Researcher: The target is a DRBM domain-containing protein from an unclassified Peniophora, possibly just one domain of it.

Target sequence: MSSQDPVNLLNDILNKRKSSHLLSWEFQQEGPGHDPVHIAIAKVSGVAVGQGTSKTRKDAKQIAATEAIRVLQASS

Starting antibody Fv, numbered sequentially along each chain: VH: EVQLVESGAEVKKPGSSVKVSCKASGGTLRNYAISWVRQAPGQGLEWMGGIIFMYGTANYAQKFQGRVTITADRSTSTVYMELSGLRSEDTAVYYCARLTWIADDNEQGLWGRGTLVTVSS VL: QSVLTQPPSASGTPGQRVTISCSGSSSNIWLLFAYWYQQLPGTAPKLLIYRNNKRASGVPDRFSGSKSGTSASLAISGLRSEDEADYYCATSDSPLRSVVFGGGTKLTVL

In silico complex, binder last:
Amino acid sequence: MSSQDPVNLLNDILNKRKSSHLLSWEFQQEGPGHDPVHIAIAKVSGVAVGQGTSKTRKDAKQIAATEAIRVLQASS
Amino acid sequence: EVQLVESGAEVKKPGSSVKVSCKASGGTLRNYAISWVRQAPGQGLEWMGGIIFMYGTANYAQKFQGRVTITADRSTSTVYMELSGLRSEDTAVYYCARLTWIADDNEQGLWGRGTLVTVSS
Amino acid sequence: QSVLTQPPSASGTPGQRVTISCSGSSSNIWLLFAYWYQQLPGTAPKLLIYRNNKRASGVPDRFSGSKSGTSASLAISGLRSEDEADYYCATSDSPLRSVVFGGGTKLTVL
């Protein structure tokens, strides 16, 4: 069962749809070297469905997952 | 070269609705999100909402929530924006745009030429 | 939730450098990226700068962007009469993919 972690929830949703293999992650960094901003992008079937920026990659990924969940659940 | 082709100018009465179309020419919208941005005469740009074409998921600016509906037709590669309850303040040029997002590596933000909607009695 | 504030006007003479500011709250500019658009009279906006400081394809290097604290800046060096236009900053709100535009700056070339 998914916890409150949005990345786990996203994986659970996709697993229930037999679609977990369609998820991919892109990560980027921007900004000056001592204080970078991390970017995470969730793609499903090659389509960006969530993106997030944060001081850490983990938080950026959670923000991206939260957006992706809203996109996938609203599309039904 | 990809172009966003919008429907023609419209004149509408207060209280009615308008539906503007935006069609990709020379390419596809499949992997993209499309935004609607309006600009009243002499005013700035105002984001109204957007849609993820493949999934049909729309998100709206709070100001327009309940009045705007954005939809996608995959068979014709067309996005629609419908604005209801028109008032004179809705007189504007309405742009569809493929805006540059963090997730989009395409640097060339792509905009339609705009559709003038005039609301008058 | 987020507001981007630009001066309503700016001016300069040919050959000089002009800077246009875009001020936002710490939650939208500090953690998000600034974008800049140029709108020539009677035309659709055109992307100049994406993700704070990257020039869009075909944009001359005399256009540059920067970000510091809760502010972003567009700088135009070697100012030319054809740079007379409206300039908009924009950012995307996280976690939603909504877009916020600044109010715009009318640049006059004297």

Modeller: All the structures and binding effects discussed here are computed, and none is measured.

Researcher: What does heavy-chain Arg30→Ser do?

Modeller: It is predicted to impair binding. In CDR-H1, the arginine only brushes target Ser45 and Val47, and serine keeps just the Val47 contact. Elsewhere, light-chain Leu31 loses a backbone hydrogen bond to target Thr53, while light-chain Leu96 gains one to target Glu67. This mixed exchange offers no clear explanation. The starting design stays the parent, the best so far, on which each round builds.

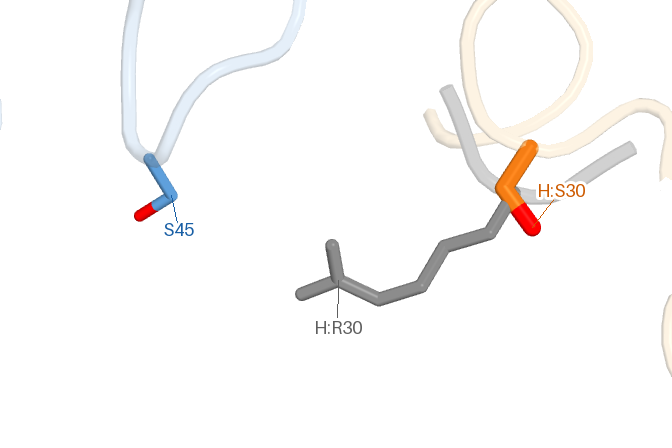
Heavy-chain Arg30→Ser beside target Ser45, with the old side chain gray, the new one orange and the target blue. The close-ups each come from a single predicted structure, whose polar contacts are dashed; a bond that most other predictions lack is treated as absent in the text.

Researcher: And light-chain Ser94→Phe?

Modeller: That ranks far worse, with no reliable bound arrangement. The CDR-L3 serine lies lightly against target Gln51, Gly52 and Thr53. A bulky ring with no hydrogen-bonding groups may suit this polar stretch poorly, though there are no dependable new contacts to confirm it.

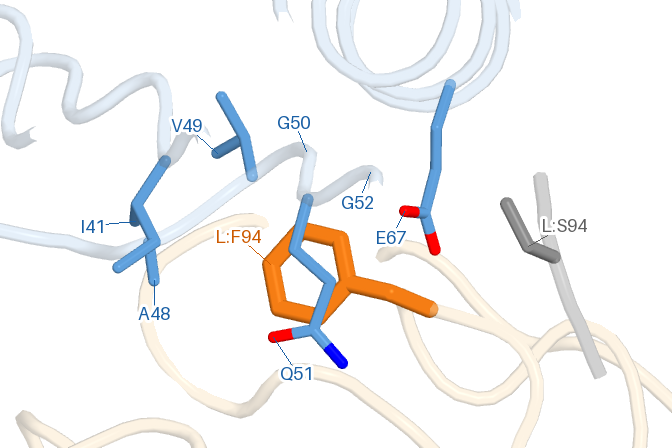
Light-chain Ser94→Phe laid onto the parent's pose, near target Gln51, Gly52 and Glu67.

Researcher: How does heavy-chain Arg30→Leu + light-chain Leu31→Ile fare?

Modeller: It is a poorer predicted binder. Leucine at heavy-chain 30 only grazes target Val47. In CDR-L1, Leu31 rests against target Lys55 and hydrogen-bonds through its backbone to Thr53, whereas isoleucine meets Ser54 instead. Heavy-chain Ile102 also leaves target Ile39. Branching nearer the backbone may reposition the light-chain loop, but either replacement could be responsible.

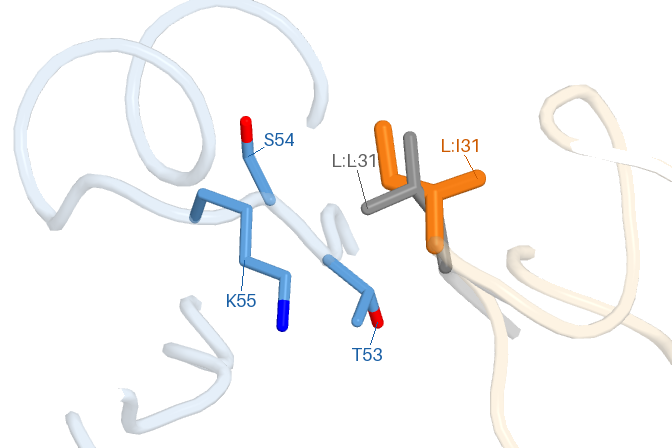
Light-chain Leu31→Ile with target Thr53, Ser54 and Lys55.

Researcher: What about heavy-chain Tyr55→Asp + heavy-chain Ile102→Leu + light-chain Arg97→Tyr?

Modeller: Together they are expected to reduce affinity. Tyr55, in CDR-H2, lies on a hydrophobic patch of target Val44, Val47, Val49, Val71 and Leu72, and hydrogen-bonds to the Val44 backbone. Aspartate trades this for a salt bridge with target Arg17, and the antibody shifts.

The CDR-H3 leucine meets target Gly46 and Val47 instead of Ile39. The CDR-L3 tyrosine lies against target Val47 and Val71, giving up arginine's contacts with Ala48 and Glu67. Removing the ring from the patch is a plausible cause, although this round cannot isolate it.

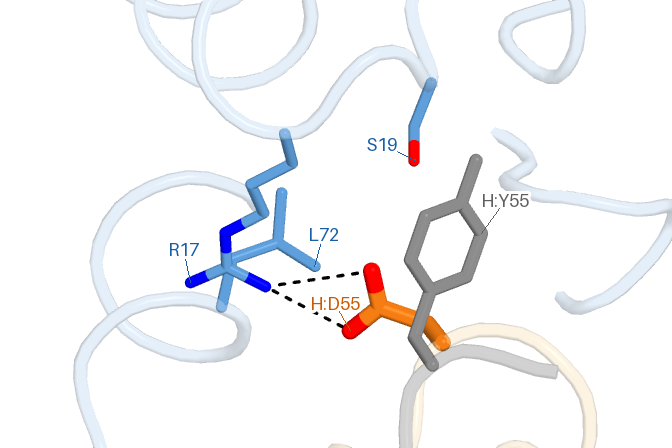
Heavy-chain Tyr55→Asp near target Arg17, Ser19 and Leu72, with the parent laid onto the new pose.

Researcher: What happens with heavy-chain Tyr55→Arg + light-chain Ser92→Asp + light-chain Leu96→Gly?

Modeller: The variant is predicted to bind far more weakly, and its placement is uncertain. In the parent's CDR-L3, Ser92 has no lasting target contact and Leu96 just reaches target Glu67. Arginine would bring charge to the hydrophobic patch, while the other replacements could disturb the light-chain loop.

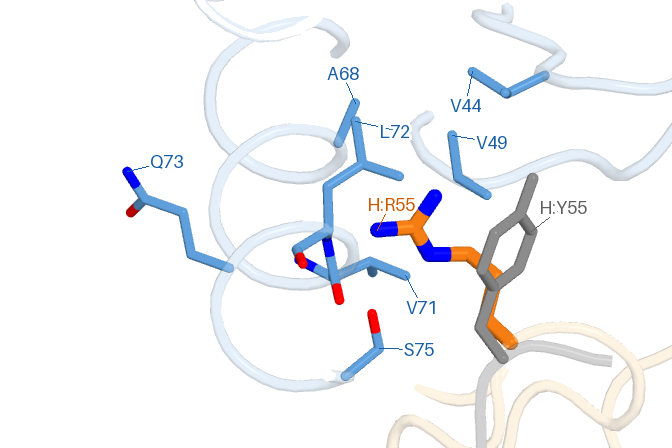
Heavy-chain Tyr55→Arg laid onto the parent's pose, near target Val44, Val49, Val71 and Leu72.

Researcher: And heavy-chain Thr57→Ile + light-chain Leu31→Ser + light-chain Lys54→Thr?

Modeller: This ranks worse, again without a trustworthy pose. Thr57, in CDR-H2, touches target Val71 and hydrogen-bonds to its backbone, and Lys54, in CDR-L2, forms a salt bridge with target Glu30. Isoleucine has no hydroxyl, threonine has no charge, and serine offers target Lys55 less surface than Leu31 does. Any of these losses might matter.

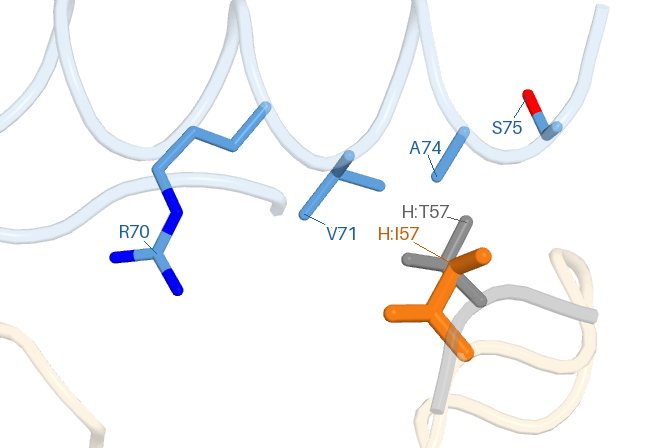
Heavy-chain Thr57→Ile beside target Arg70, Val71, Ala74 and Ser75.

Researcher: What comes of heavy-chain Tyr55→Ser + heavy-chain Ala103→His + light-chain Trp30→Glu?

Modeller: A much poorer predicted binder, with no convincing fit to the target. Serine is too small to cover the patch under Tyr55. Histidine needs more room than Ala103, which sits against target Ile41 from CDR-H3, and glutamate removes the CDR-L1 ring that leans on target Lys55. Their separate effects are unknown.

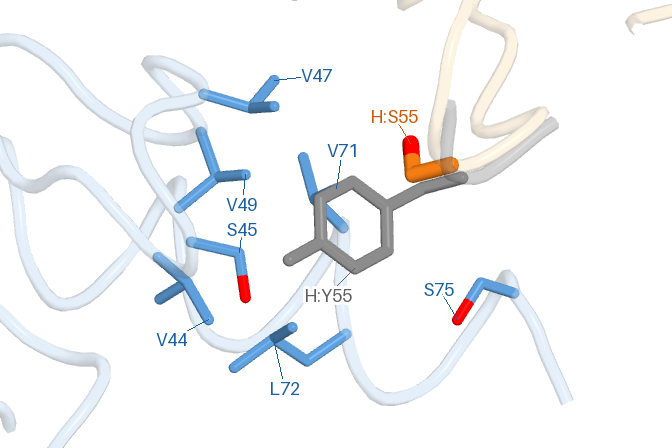
Heavy-chain Tyr55→Ser laid onto the parent's pose, near target Val44, Val47, Val49, Val71 and Leu72.

Researcher: What does heavy-chain Ile102→Thr do alone?

Modeller: Predicted binding is essentially unchanged. Isoleucine's contact with target Ile39 gives way to a faint one with Gln51, and light-chain Leu31 loses its hydrogen bond to target Thr53. Heavy-chain Asp104 gains a salt bridge with target Lys43, which may compensate. The starting design remains the parent.

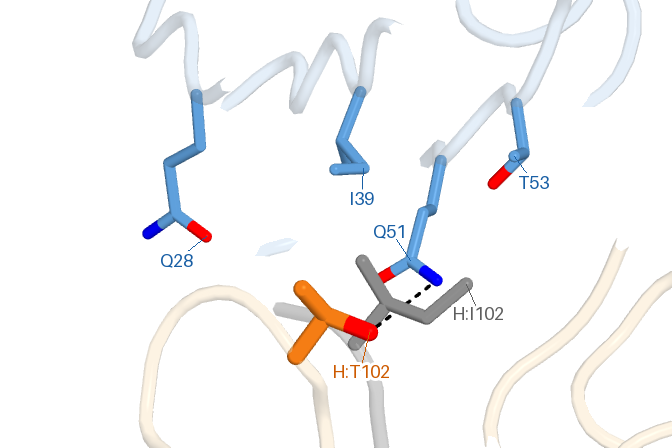
Heavy-chain Ile102→Thr with target Gln28, Ile39, Gln51 and Thr53.

Researcher: How about heavy-chain Thr57→Tyr + light-chain Ser94→His?

Modeller: The pair is predicted to improve binding and becomes the parent. Tyrosine gives up the hydrogen bond to target Val71 but lies against both Val71 and Ala74, covering more of the helix end. Histidine lightly touches target Gln51 and Glu67, polar neighbours that may suit it better than they suit phenylalanine. Light-chain Trp30 leaves target Lys55. The broader tyrosine contact could explain the gain, but neither replacement appears alone.

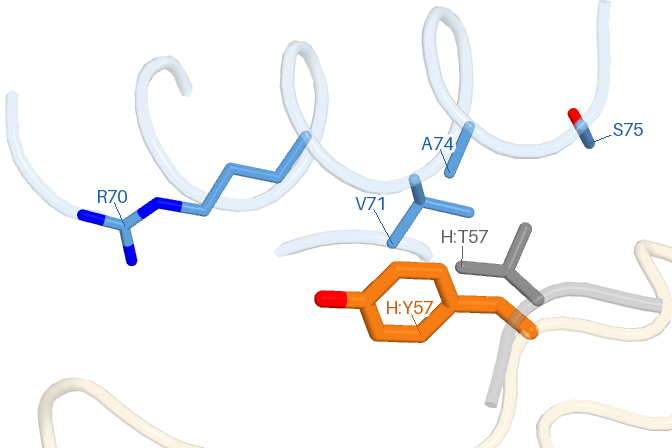
Heavy-chain Thr57→Tyr beside target Arg70, Val71, Ala74 and Ser75.

Researcher: What about heavy-chain Tyr55→Val + heavy-chain Trp101→Asn + light-chain Pro95→Tyr?

Modeller: These are expected to reduce affinity sharply. The antibody shifts, and valine only skims target Val44, Leu72 and nearby residues. The faint contacts of the other positions move, heavy-chain 101 from target Gln51 to Ser45 and Gly46, and light-chain 95 from target Glu67 to Gln51. Heavy-chain Ile52 and Ala103 also lose target Val71 and Ile41, respectively. A small hydrophobic residue may be unable to stand in for the ring at 55, though both CDR3 loops change too.

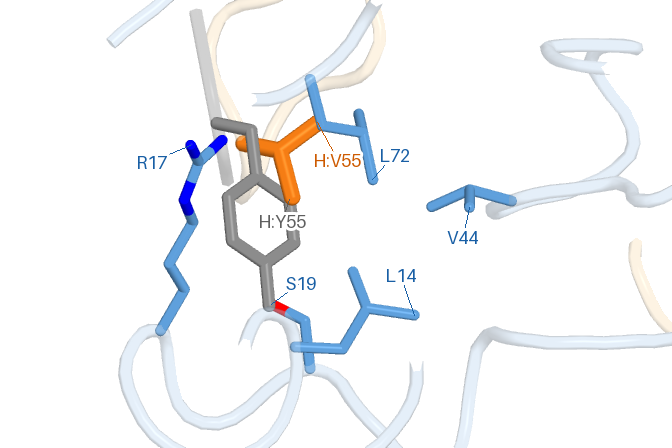
Heavy-chain Tyr55→Val near target Leu14, Arg17, Val44 and Leu72, with the parent laid onto the new pose.

Researcher: And heavy-chain Tyr57→Asp + light-chain Phe33→Val?

Modeller: That ranks worse. Aspartate keeps target Val71 and forms a salt bridge with Arg70, but loses Ala74. In CDR-L1, valine still meets target Ile39 but no longer Glu30. Heavy-chain Tyr55 loses its hydrogen bond, and light-chain Arg97 comes near the similarly charged target Arg70. The salt bridge apparently cannot make up for these changes.

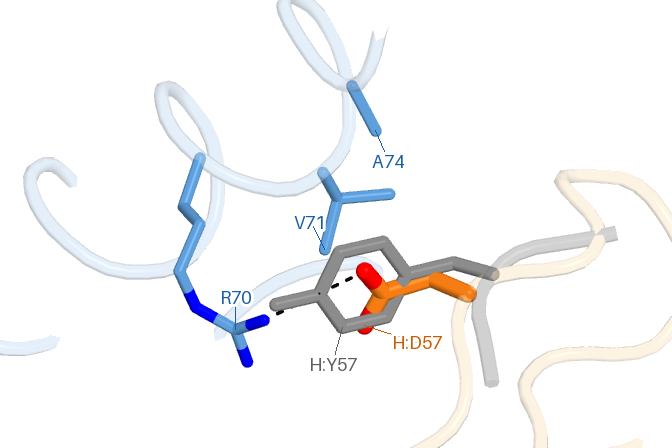
Heavy-chain Tyr57→Asp with target Arg70, Val71 and Ala74.

Researcher: What is the effect of heavy-chain Ala103→Pro?

Modeller: It is predicted to impair binding. In this parent, alanine touches target Ile41 and makes a backbone hydrogen bond to Gln51. Proline keeps Ile41 and adds Gln28, but that bond disappears, as does one from heavy-chain Arg30 to the target Ser45 backbone. Proline restricts the backbone and has no amide hydrogen, which may be costly in this particular pose.

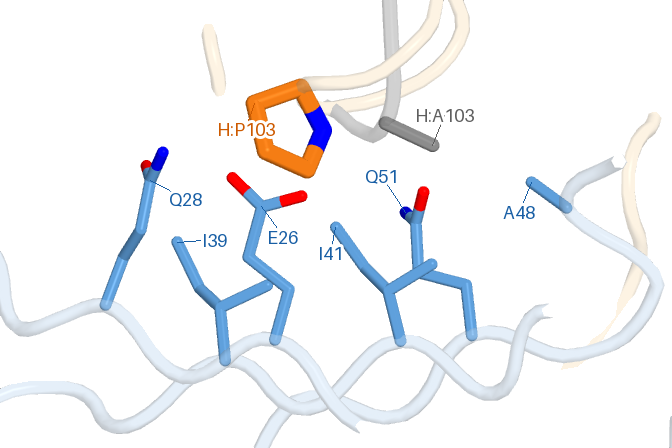
Heavy-chain Ala103→Pro with target Gln28, Ile39, Ile41 and Gln51.

Researcher: How does heavy-chain Arg30→Lys + light-chain Leu31→Lys turn out?

Modeller: It is predicted to bind much more weakly. Lysine at heavy-chain 30 keeps the charge but loses arginine's hydrogen bond to target Ser45 and finds no stable partner. Light-chain 31 only grazes target Thr53 before and after. So small a change in contacts does not account for so large a drop.

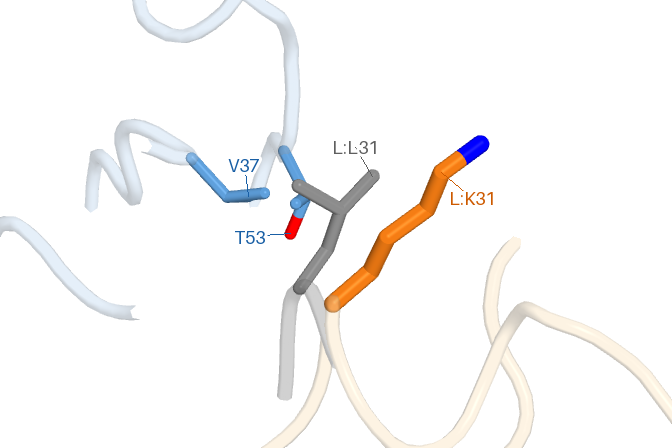
Light-chain Leu31→Lys near target Val37 and Thr53, with the parent laid onto the new pose.

Researcher: And light-chain Leu96→Ser?

Modeller: This is expected to enhance affinity, and it is carried forward. Neither residue holds a steady contact with the target, so the effect is probably indirect, perhaps through the shape of CDR-L3. The pose shifts, and heavy-chain Asn31 now meets target Val47, heavy-chain Trp101 hydrogen-bonds to target Glu67, and heavy-chain Ile102 reaches target Val49. In exchange, heavy-chain Met54 leaves target Val47, and heavy-chain Arg30 and Tyr55 lose their hydrogen bonds to the target backbone.

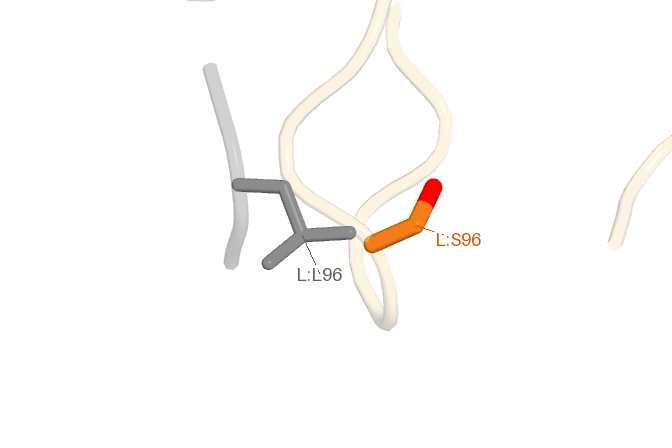
Light-chain Leu96→Ser, with the parent laid onto the new pose and no target residue close enough to draw.

Researcher: What about heavy-chain Tyr55→Phe + heavy-chain Ile102→Leu + heavy-chain Ala103→Pro?

Modeller: The combination is a better predicted binder and takes over as parent. Tyr55 has already lost its hydrogen bond, so the hydroxyl is probably dispensable. Phenylalanine keeps target Val49, Val71 and Leu72 and adds Val44. Leucine follows the target strand at Ala48, Val49 and Gly50 as isoleucine does, without touching Glu67. Proline exchanges the hydrogen bond to target Gln51 for close contact with Ile41 and Gln51.

Light-chain His94 now hydrogen-bonds to target Glu67, which heavy-chain Trp101 releases, and to the backbone of target Gln51. No replacement can take sole credit. Proline ranks worse alone in the earlier parent, so its effect seems to depend on the pose or its neighbours.

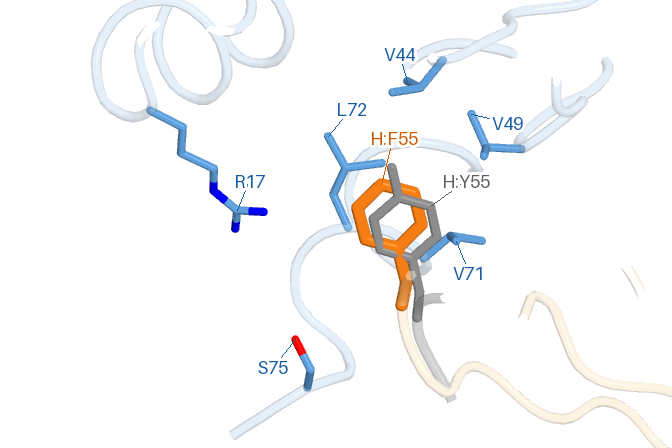
Heavy-chain Tyr55→Phe among target Val44, Val49, Val71 and Leu72.

Researcher: What does heavy-chain Ile52→Leu + heavy-chain Leu102→Lys do?

Modeller: It ranks far worse. Leucine at 52, in CDR-H2, keeps target Val71 and adds Val49, but lysine abandons the Ala48 to Gly50 stretch and just brushes target Gln51. Light-chain His94 loses its hydrogen bond to target Glu67, and light-chain Lys67 its salt bridge with target Glu30. Charge on that nonpolar stretch is the likelier problem, though it is not isolated.

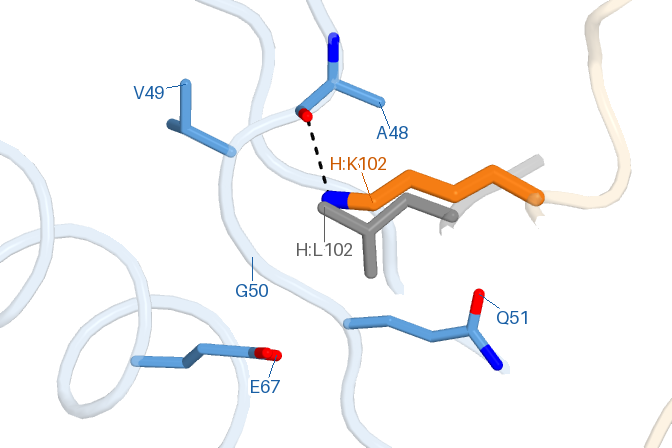
Heavy-chain Leu102→Lys with target Ala48, Val49, Gly50, Gln51 and Glu67.

Researcher: Which design is best overall?

Modeller: The one carrying heavy-chain Tyr55→Phe + Thr57→Tyr + Ile102→Leu + Ala103→Pro and light-chain Ser94→His + Leu96→Ser. It ranks far better than the start, and its interface is predicted with confidence.

Final sequence: VH: EVQLVESGAEVKKPGSSVKVSCKASGGTLRNYAISWVRQAPGQGLEWMGGIIFMFGYANYAQKFQGRVTITADRSTSTVYMELSGLRSEDTAVYYCARLTWLPDDNEQGLWGRGTLVTVSS VL: QSVLTQPPSASGTPGQRVTISCSGSSSNIWLLFAYWYQQLPGTAPKLLIYRNNKRASGVPDRFSGSKSGTSASLAISGLRSEDEADYYCATSDHPSRSVVFGGGTKLTVL

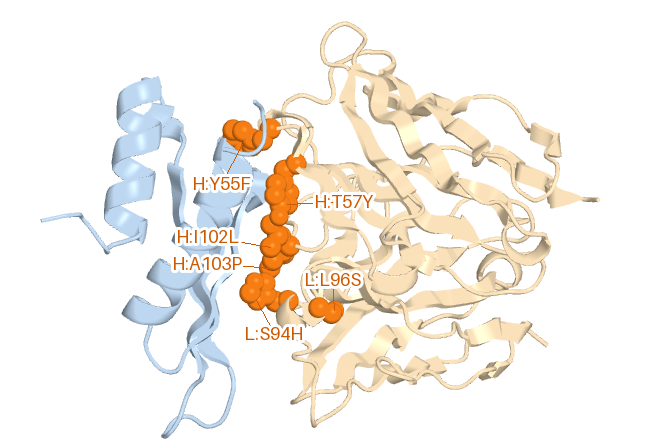
The final complex, with the target pale blue, the binder pale orange and the side chains that differ from the start as orange spheres.

Researcher: So what does this target want from a binder?

Modeller: The predictions favor hydrophobic cover where its strands meet its final helix. That means an aromatic ring at heavy-chain 55 on target Val44, Val49, Val71 and Leu72, supported by heavy-chain Ile52 on Val71 and heavy-chain Tyr57 on Arg70, Val71 and Ala74. Along the strands, they favor an aliphatic residue at heavy-chain 102 and a compact one at 103, with light-chain Trp30, Leu32 and Phe33 covering target Val37, Ile39 and Gln28.

Polar partners complete the modelled interface. Light-chain His94 hydrogen-bonds to target Gln51 and Glu67, and light-chain Arg51, Lys67 and Arg97 pair with target Glu26, Glu30 and Glu67, respectively, although those arginines also lie near the positive target Lys43 and Arg70. Serine is favored over leucine at light-chain 96, despite making no steady contact.

The predictions argue against phenylalanine at light-chain 94 and against replacing heavy-chain Arg30, at least in the earlier poses. On evidence from combined replacements, they also disfavor small or charged residues at heavy-chain 55, lysine at heavy-chain 102, and trading an aromatic contact for a salt bridge.